The target is the NACHT-NTPase and P-loop NTPases N-terminal domain-containing protein from Pleosporineae.

Target sequence: MATPWPQQPAWPTPFREHATRLSTYLQDALTCIDRTQSQPVPADLVKIIIHGTLTFILKVQHAPDLSTVCDALSILQTEAKATSDNTARMLDAVKQELKTELKNTTDTVHTIAANVQLNIRAGEEAKTAAKEAAEVARSAMLRWQRGARR

Starting minibinder: GERERIREILRRMLRPLDAVERAFEEFPPREPEEEEDLAIILQYSLAVLALKLVELVGEQPEVAEALREFLRRNRGAFEEAVRRFRERVRRRR

Co-folded model of the target and the binder:
């Protein structure tokens, strides 16, 4: 049975939609690899993944044709490796910072809301207590008035 | 083996894609420049991981060299896009 391979993302498309399609494409590739657990990953599948990813990179940033860049100089392989590790760490750090800032903002909003609720409750309790005190005072005045006629 | 390494690289490629999607959800771009910064961040991150995949397979040395050159040329732009994104997140607090 032939396993259909996902189509490469169409161009042009809005950036977010294109990124979502690539994400789905990679998830489908991982699912396919997981379903073939005891088999080597087909070389054609890896080449398709590489080409799909490079197509995404080139279309979104208007980068030069890869063949043109390949005619370029000998590349600093040591620098590329260091850059690769740094990039993964930097993107993860951005993600964690975003999560932390969102949590802090959410916690602050919850604290403000809780304080507002406490102030509302305290006001309602004060209103009730004042109403009860007025009733007690009215009752005492009425009893005093009745005793004074006697 | 090679299967496990390929699988791990593909899983890592999902990380920057997920990070950008969450950035759209939590701090949606309000101007085209903000969306462009996310695109720069994602493209650079994917290029790093694509290079690892090409190097692992080893059959396309011209592609590896092209990716190394792309990363060298665009490292500055990536760092600036990250800096601008972090500044915008702080301002929206």
């Amino acid at each position: 049975m032939a396993t259909p391979w996902p189509q490469q993302p169409a161009w042009p498309t809005p950036f977010r939609e294109h990124a979502t399609r690539l994400s789905t494409y990679l998830q489908d590739a991982l699912t396919c690899i997981d379903r073939t657990q005891s088999q080597p990953v087909p070389a054609d599948l890896v080449k398709i993944i590489i080409h799909g990813t490079l197509t995404f990179i080139l279309k979104v940033q208007h980068a030069p044709d890869l063949s043109t860049v390949c005619d370029a100089l000998s590349i600093l392989q040591t620098e590329a490796k260091a850059t690769s590790d740094n990039t993964a760490r930097m993107l993860d750090a951005v993600k964690q910072e975003l999560k932390t800032e969102l949590k802090n903002t959410t916690d602050t909003v919850h604290t403000i809301a809780a304080n507002v609720q406490l102030n509302i409750r305290a006001g309602e309790e004060a209103k009730t207590a004042a109403k009860e005190a007025a009733e007690v005072a009215r009752s005492a005045m009425l009893r005093w008035q009745r005793g004074a006629r006697r | 083996g090679e299967r496990e390494r390929i699988r791990e690289i593909l899983r890592r490629m999902l990380r920057p894609l997920d990070a950008v999607e969450r950035a759209f959800e939590e701090f949606p771009p309000r101007e085209p420049e903000e969306e462009e910064d996310l695109a720069i961040i994602l493209q650079y991150s994917l290029a790093v991981l694509a290079l690892k995949l090409v190097e692992l397979v080893g059959e396309q040395p011209e592609v590896a060299e092209a990716l190394r050159e792309f990363l060298r040329r665009n490292r500055g732009a990536f760092e600036e896009a990250v800096r601008r994104f972090r500044e915008r997140v702080r301002r929206r607090r």

Every structure and outcome here reflects a computed view of the interface, not a laboratory measurement.

## Round 1

The first binder edits are p.Arg3Leu/p.Phe24Trp, both in helix 1. Arg3 hydrogen-bonds to the backbone of target Ile33 and Gln37, while Phe24 rests against target Phe15 and Arg16. The variant ends up with far worse predicted binding than its parent, the best design so far. No reliable binding position emerges. Leucine cannot make arginine's side-chain hydrogen bonds, a plausible cause, though the larger tryptophan may also interfere.

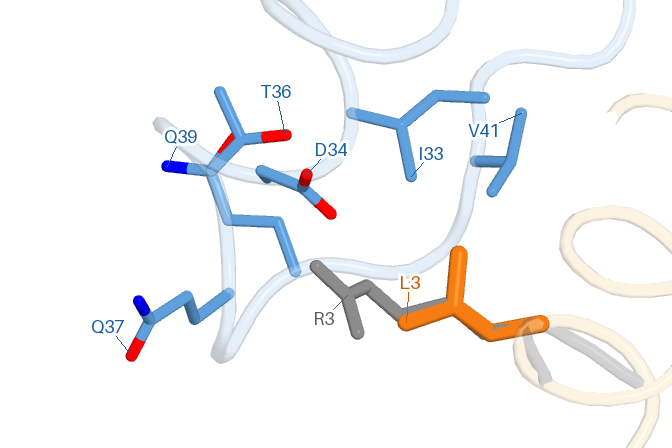
The p.Arg3Leu edit overlaid on the parent's pose, with the old side chain gray, the new one orange, and target residues including Ile33, Gln37 and Val41 blue. Only one of the repeated predictions is pictured each time, with dashes for its possible hydrogen bonds; the discussion ignores those that don't recur across predictions.

## Round 2

Next, p.Phe27Tyr/p.Phe78Met changes a loop residue and a helix 3 residue, neither in steady contact with the target. What the pair does, basically, is leave predicted binding as it was, so the parent stays. Neither new side chain engages. The binder shifts, gaining contacts with target Trp11, Phe15 and His62 and losing others with Leu54 and Val69, perhaps an even trade.

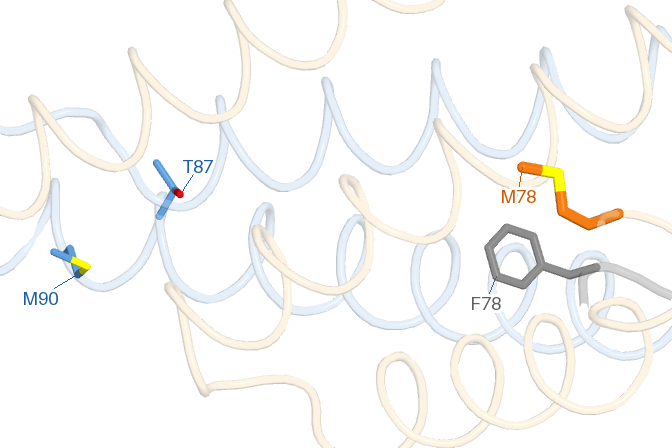
The p.Phe78Met edit, with target Thr87 and Met90.

## Round 3

In p.Ile6Ala/p.Ala47Val, one side chain shrinks and another grows. Ile6 in helix 1 lies against target Val41 and Val46, and Ala47 in helix 2 grazes target Ile57. Compared with the parent, the computed outcome is strongly negative for binding, with no dependable placement. Alanine may leave a hydrophobic gap, or valine may crowd a tight spot.

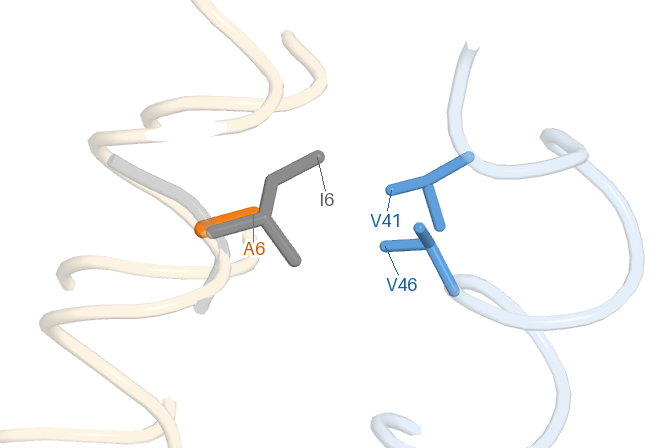
The p.Ile6Ala edit on the parent's pose, with target Val41 and Val46.

## Round 4

The edits p.Ala19Pro/p.Arg86Glu fall in helices 1 and 3, at positions without lasting target contacts. The binder ends up much worse in predicted binding and cannot be placed with confidence. Direct contacts do not explain this. Proline lacks a backbone amide hydrogen and may distort helix 1, which carries much of the interface.

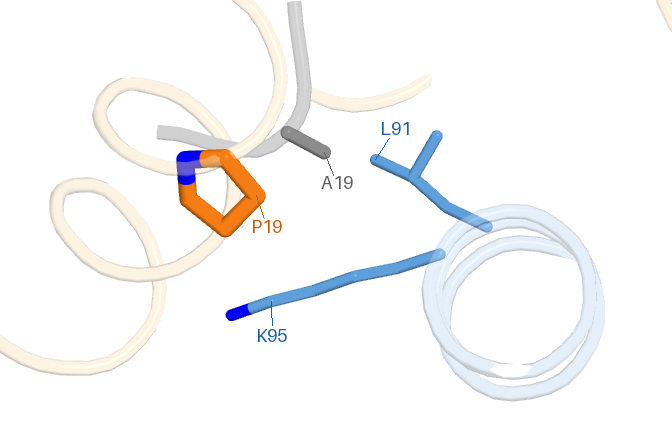
The p.Ala19Pro edit on the parent's pose, with target Leu91 and Lys95.

## Round 5

Consider p.Glu25Ser/p.Phe85Leu. Glu25 in helix 1 only brushes target Arg16, and Phe85 in helix 3 has no regular target partner. These edits leave expected binding essentially unchanged and are not kept. Ser25 still brushes Arg16, and the shifted binder loses its Ala66 contact with target Val69. Both edited positions seem peripheral.

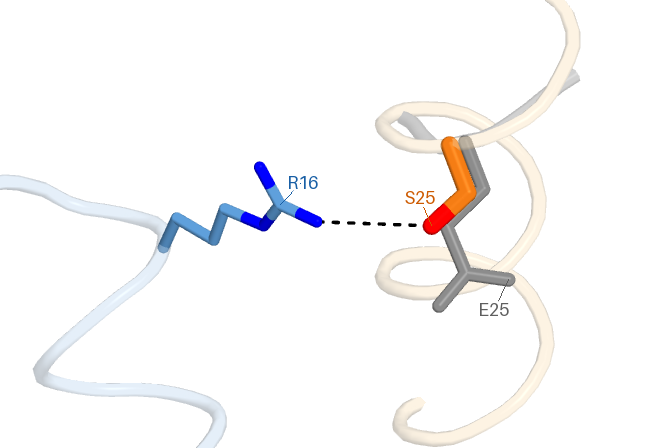
The p.Glu25Ser edit beside target Arg16, with the parent overlaid on the new pose.

## Round 6

With p.Arg3Glu/p.Leu46Ala, two interface residues change. Arg3 bonds to the target backbone at Ile33 and Gln37, and Leu46 in helix 2 sits against target Phe56. Against the parent, computed binding falls sharply, and no trustworthy complex results. Glutamate, like leucine earlier, cannot donate those hydrogen bonds, but lost hydrophobic cover over Phe56 could matter as much.

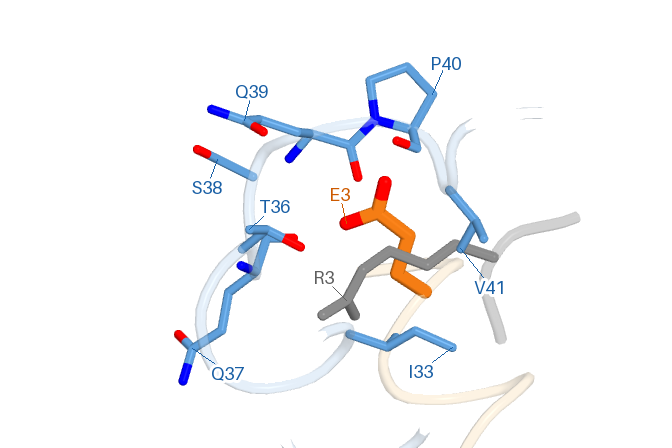
The p.Arg3Glu edit on the parent's pose, with target Ile33 and Thr36 through Val41.

## Round 7

The pair p.Ile6Trp/p.Ala19Trp puts two large rings on helix 1. Ile6 touches target Val41 and Val46, whereas Ala19 makes no steady target contact. The binder ends up binding worse in the prediction, so the starting design remains the parent. Trp6 reaches both valines and Trp19 finds no partner, but the binder moves and its Leu53 loses target Val46. The extra bulk may spoil the fit.

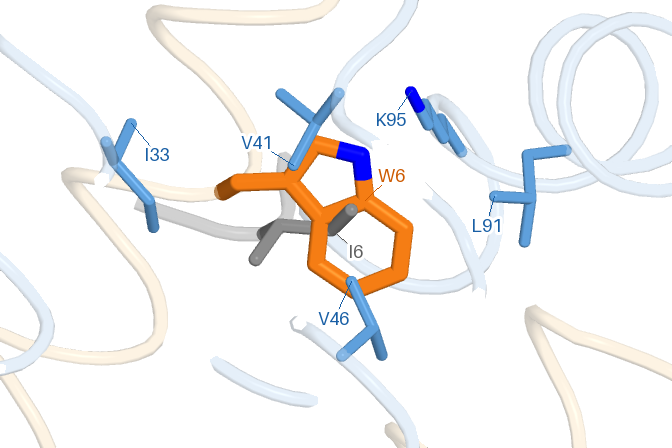
The p.Ile6Trp edit near target Ile33, Val41 and Val46, with the parent overlaid on the new pose.

## Round 8

Now take p.Leu14Ile/p.Glu36Arg. Leu14 in helix 1 meets target Ser23, Leu26 and Gln27, while Glu36 in helix 2 has no consistent target contact. What the pair does is boost predicted binding, and this variant becomes the parent.

Ile14 lies against target Leu26, Gln27 and Leu30, and Arg36 reaches target His62. As the binder resettles, its Leu17 gains target Phe56 and its Asp18 hydrogen-bonds to target Ser23, although some contacts near the start of helix 1 lapse. Isoleucine's branching may suit this stretch of target helix, or the long arginine may usefully extend the interface. The two effects cannot be separated.

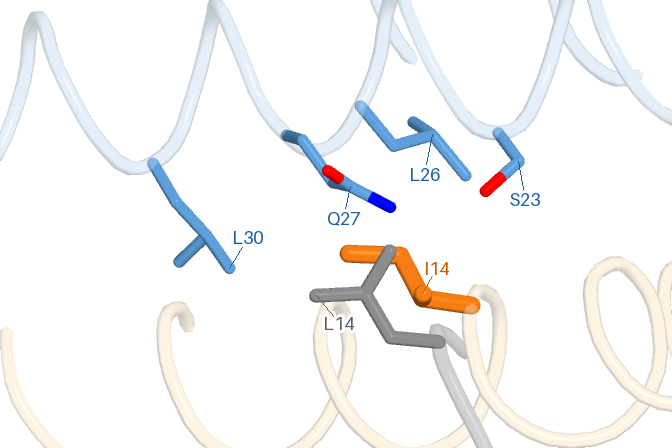
The p.Leu14Ile edit, with target Ser23, Leu26, Gln27 and Leu30.

## Round 9

The next edits are p.Arg7Asn/p.Ala66Thr. Arg7 in helix 1 lies across target Leu30 and Ile33 and forms a salt bridge with target Asp34. Ala66 in helix 3 touches target Ala72. Relative to the parent, the computed outcome is heavily negative for binding, and the binder's position becomes uncertain. Short, neutral asparagine probably replaces neither arginine's packing nor its charge pairing, though threonine may contribute to the loss.

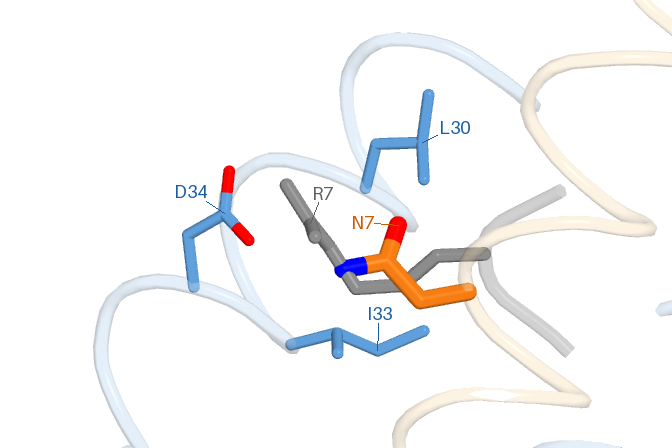
The p.Arg7Asn edit on the parent's pose, with target Leu30, Ile33 and Asp34.

## Round 10

The pair p.Leu17Ile/p.Gln43Lys spans helices 1 and 2. Leu17 contacts target Ala19, Leu22, Ser23 and Phe56. Gln43 hydrogen-bonds to the backbone of target Ile57 and Ala63 and also touches Val60. The binder ends up with better predicted binding, and both edits are carried forward.

Ile17 keeps the old partners except Phe56. Lys43 gives up the hydrogen bonds and lies against target Phe15, Phe56 and Ile57, where its long hydrocarbon stem may suit the nonpolar surface. Elsewhere, binder Arg3 regains its bond to target Gln37, and binder Leu10 and Met13 add target Leu26 and Ile49, respectively. Either edit could be responsible.

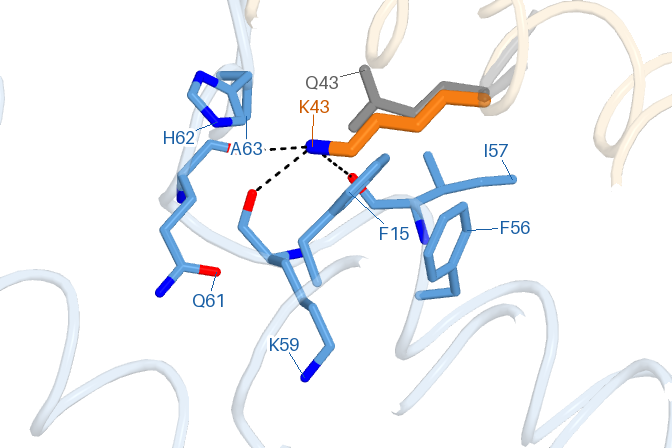
The p.Gln43Lys edit near target Phe15, Phe56, Ile57 and Ala63, with the previous parent overlaid on the new pose.

## Round 11

In p.Glu21Met/p.Phe78Tyr, helix 1 gives up the glutamate that forms a salt bridge with target Arg16. Phe78 has no stable target contact. The edits basically leave modelled binding where it was, and the parent stays. Met21 skims target Arg16, Ala19 and Thr20, while Tyr78 remains unengaged. The bridge may be dispensable, or offset by new contacts with target Ile50 and Gln61.

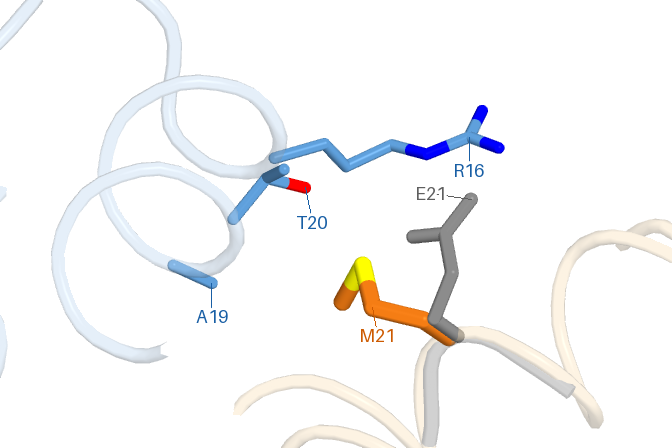
The p.Glu21Met edit near target Arg16, Ala19 and Thr20, with the parent overlaid on the new pose.

## Round 12

Both edits in p.Lys43Glu/p.Leu46Thr lie in helix 2. Lys43 covers target Phe15, Phe56 and Ile57, and Leu46 also meets Phe56. Set against the parent, the computed outcome is far poorer binding, without a credible bound arrangement. A carboxylate and a small polar side chain probably suit this hydrophobic patch badly, though neither is tested alone.

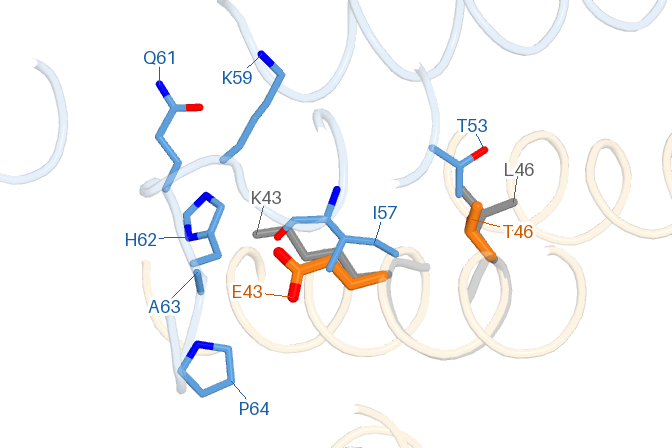
The p.Lys43Glu/p.Leu46Thr edits on the parent's pose, with target residues including Thr53, Ile57 and Gln61.

## Round 13

Next comes p.Ile14Phe/p.Val63Ile. Ile14 now touches target Leu26 and Gln27, and Val63 in helix 3 has no steady target partner. The binder ends up far weaker in predicted binding. Phe14 contacts target Ser23, Leu26, Gln27 and Leu30, while Ile63 stays unengaged. The binder shifts, gaining helix 2 contacts but losing helix 1 contacts with target Gln39, Leu26 and Ile49. The ring may push helix 1 out of place, so touching more residues need not mean fitting better.

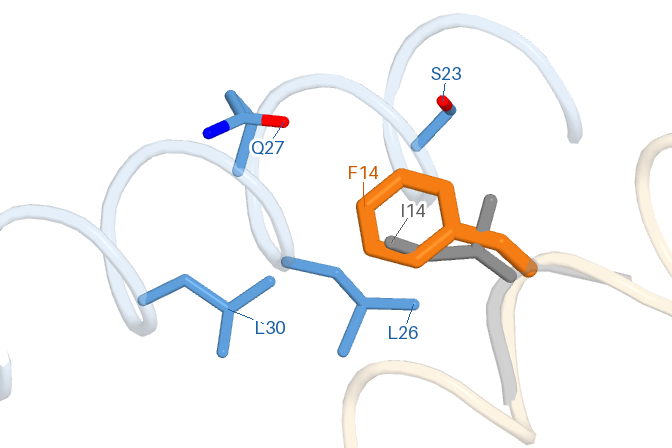
The p.Ile14Phe edit near target Ser23, Leu26, Gln27 and Leu30, with the parent overlaid on the new pose.

## Round 14

Consider p.Met13Tyr/p.Ile40Leu. Met13 in helix 1 nestles among target Leu26, Ile49 and Thr53, while Ile40 in helix 2 just reaches target His62. What the pair does is greatly reduce predicted binding, leaving no reliable placement. A rigid tyrosine ring may not fit where flexible methionine does, although an effect of Leu40 cannot be excluded.

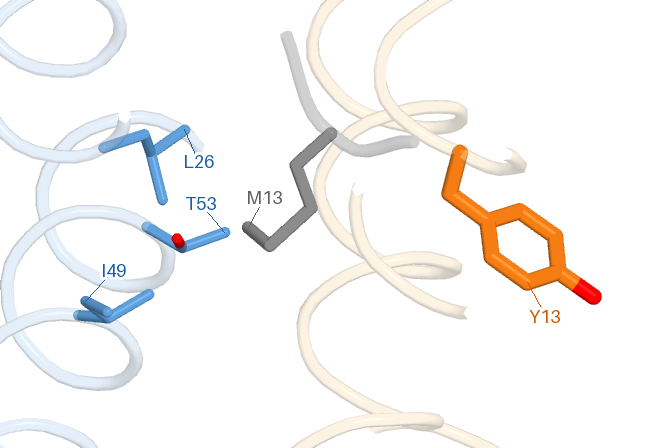
The p.Met13Tyr edit on the parent's pose, with target Leu26, Ile49 and Thr53.

## Round 15

The edits are p.Glu21Met/p.Gln60Ser. Glu21 pairs with target Arg16, and the loop residue Gln60 lightly touches target Lys47 and Ile50. Compared with the parent, the computed outcome is flat for binding, and neither edit is kept. Met21 rests against Arg16, and Ser60 has no steady contact. In the shifted complex, binder Leu53 gains target Ile50 and binder Arg36 loses target His62. Again, the salt bridge appears optional.

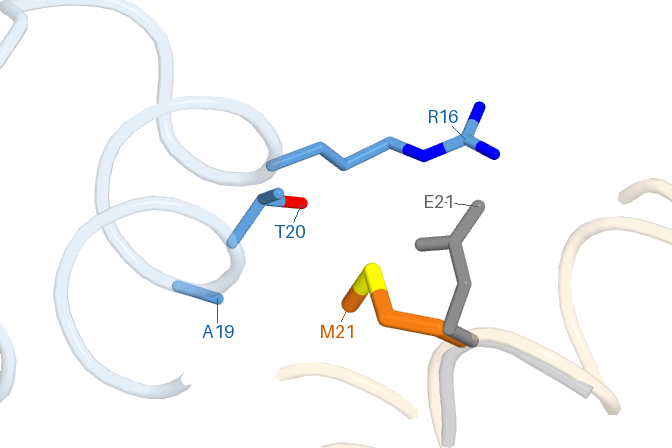
The p.Glu21Met edit with target Arg16, Ala19 and Thr20, the parent superimposed on this variant's pose.

## Round 16

The conservative edits p.Val63Leu/p.Glu69Asp alter two helix 3 residues without persistent target contacts. The binder ends up with predicted binding about as good as before, so the parent stays. Leu63 reaches target Leu54, and Asp69 grazes target Ile112. The binder also moves, separating its Arg36 from target His62 and its Lys43 from target Phe56, so gains and losses may cancel.

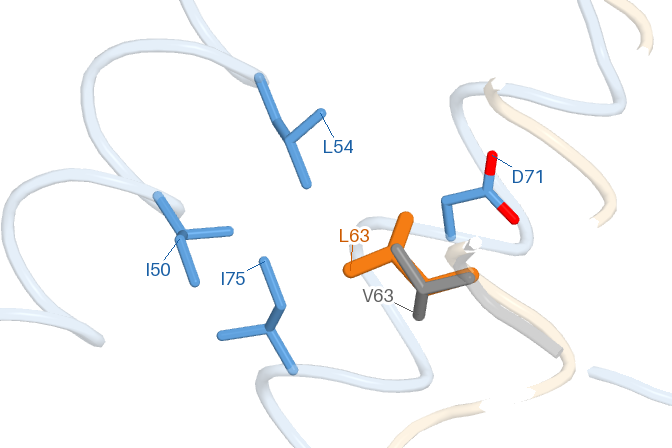
The p.Val63Leu edit near target Ile50, Leu54, Asp71 and Ile75, with the parent overlaid on the new pose.

## What the predictions favor

The best design is the one from round 10, carrying p.Leu14Ile/p.Leu17Ile/p.Glu36Arg/p.Gln43Lys. Its predicted binding is far better than the starting design's, and its interface is modelled with confidence.

Final sequence: GERERIREILRRMIRPIDAVERAFEEFPPREPEEERDLAIILKYSLAVLALKLVELVGEQPEVAEALREFLRRNRGAFEEAVRRFRERVRRRR

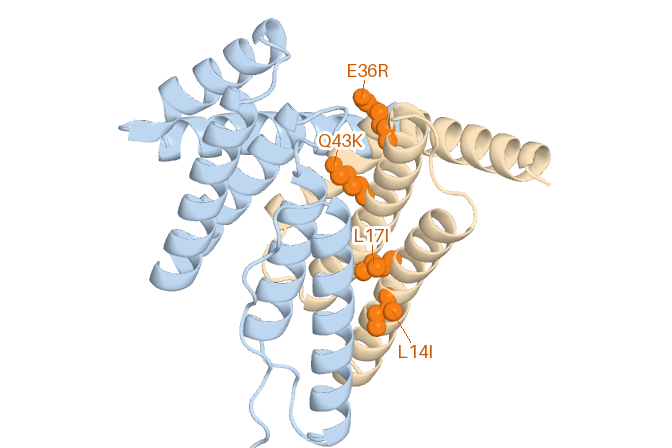
The whole final complex, with the target pale blue, the binder pale orange, and side chains that differ from the start as orange spheres.

Binder helices 1 and 2 carry most of the interface. Because edits come in pairs, preferences at single positions remain inferences. On helix 1, the predictions favor Arg3 for hydrogen bonds to the target backbone at Ile33, Gln37 and Gln39, and Arg7 for pairing with target Asp34. They also favor medium-sized, nonaromatic hydrophobic residues: Ile6 against target Val41, Leu10 and Met13 against target Leu26 and Ile49, and Ile14 and Ile17 along the target helix from Ala19 to Gln27.

On helix 2, they favor Arg36 beside target His62, and long or nonpolar side chains (Leu42, Lys43 and Leu46) over the target patch of Phe15, Phe56 and Ile57. Binder positions 21, 25 and 78 appear tolerant.

The changes to avoid in the binder are removing Arg3 or Arg7, shrinking Ile6 or Leu46, placing aromatic rings at 6, 13 or 14, putting an acid at 43, and interrupting helix 1 with proline.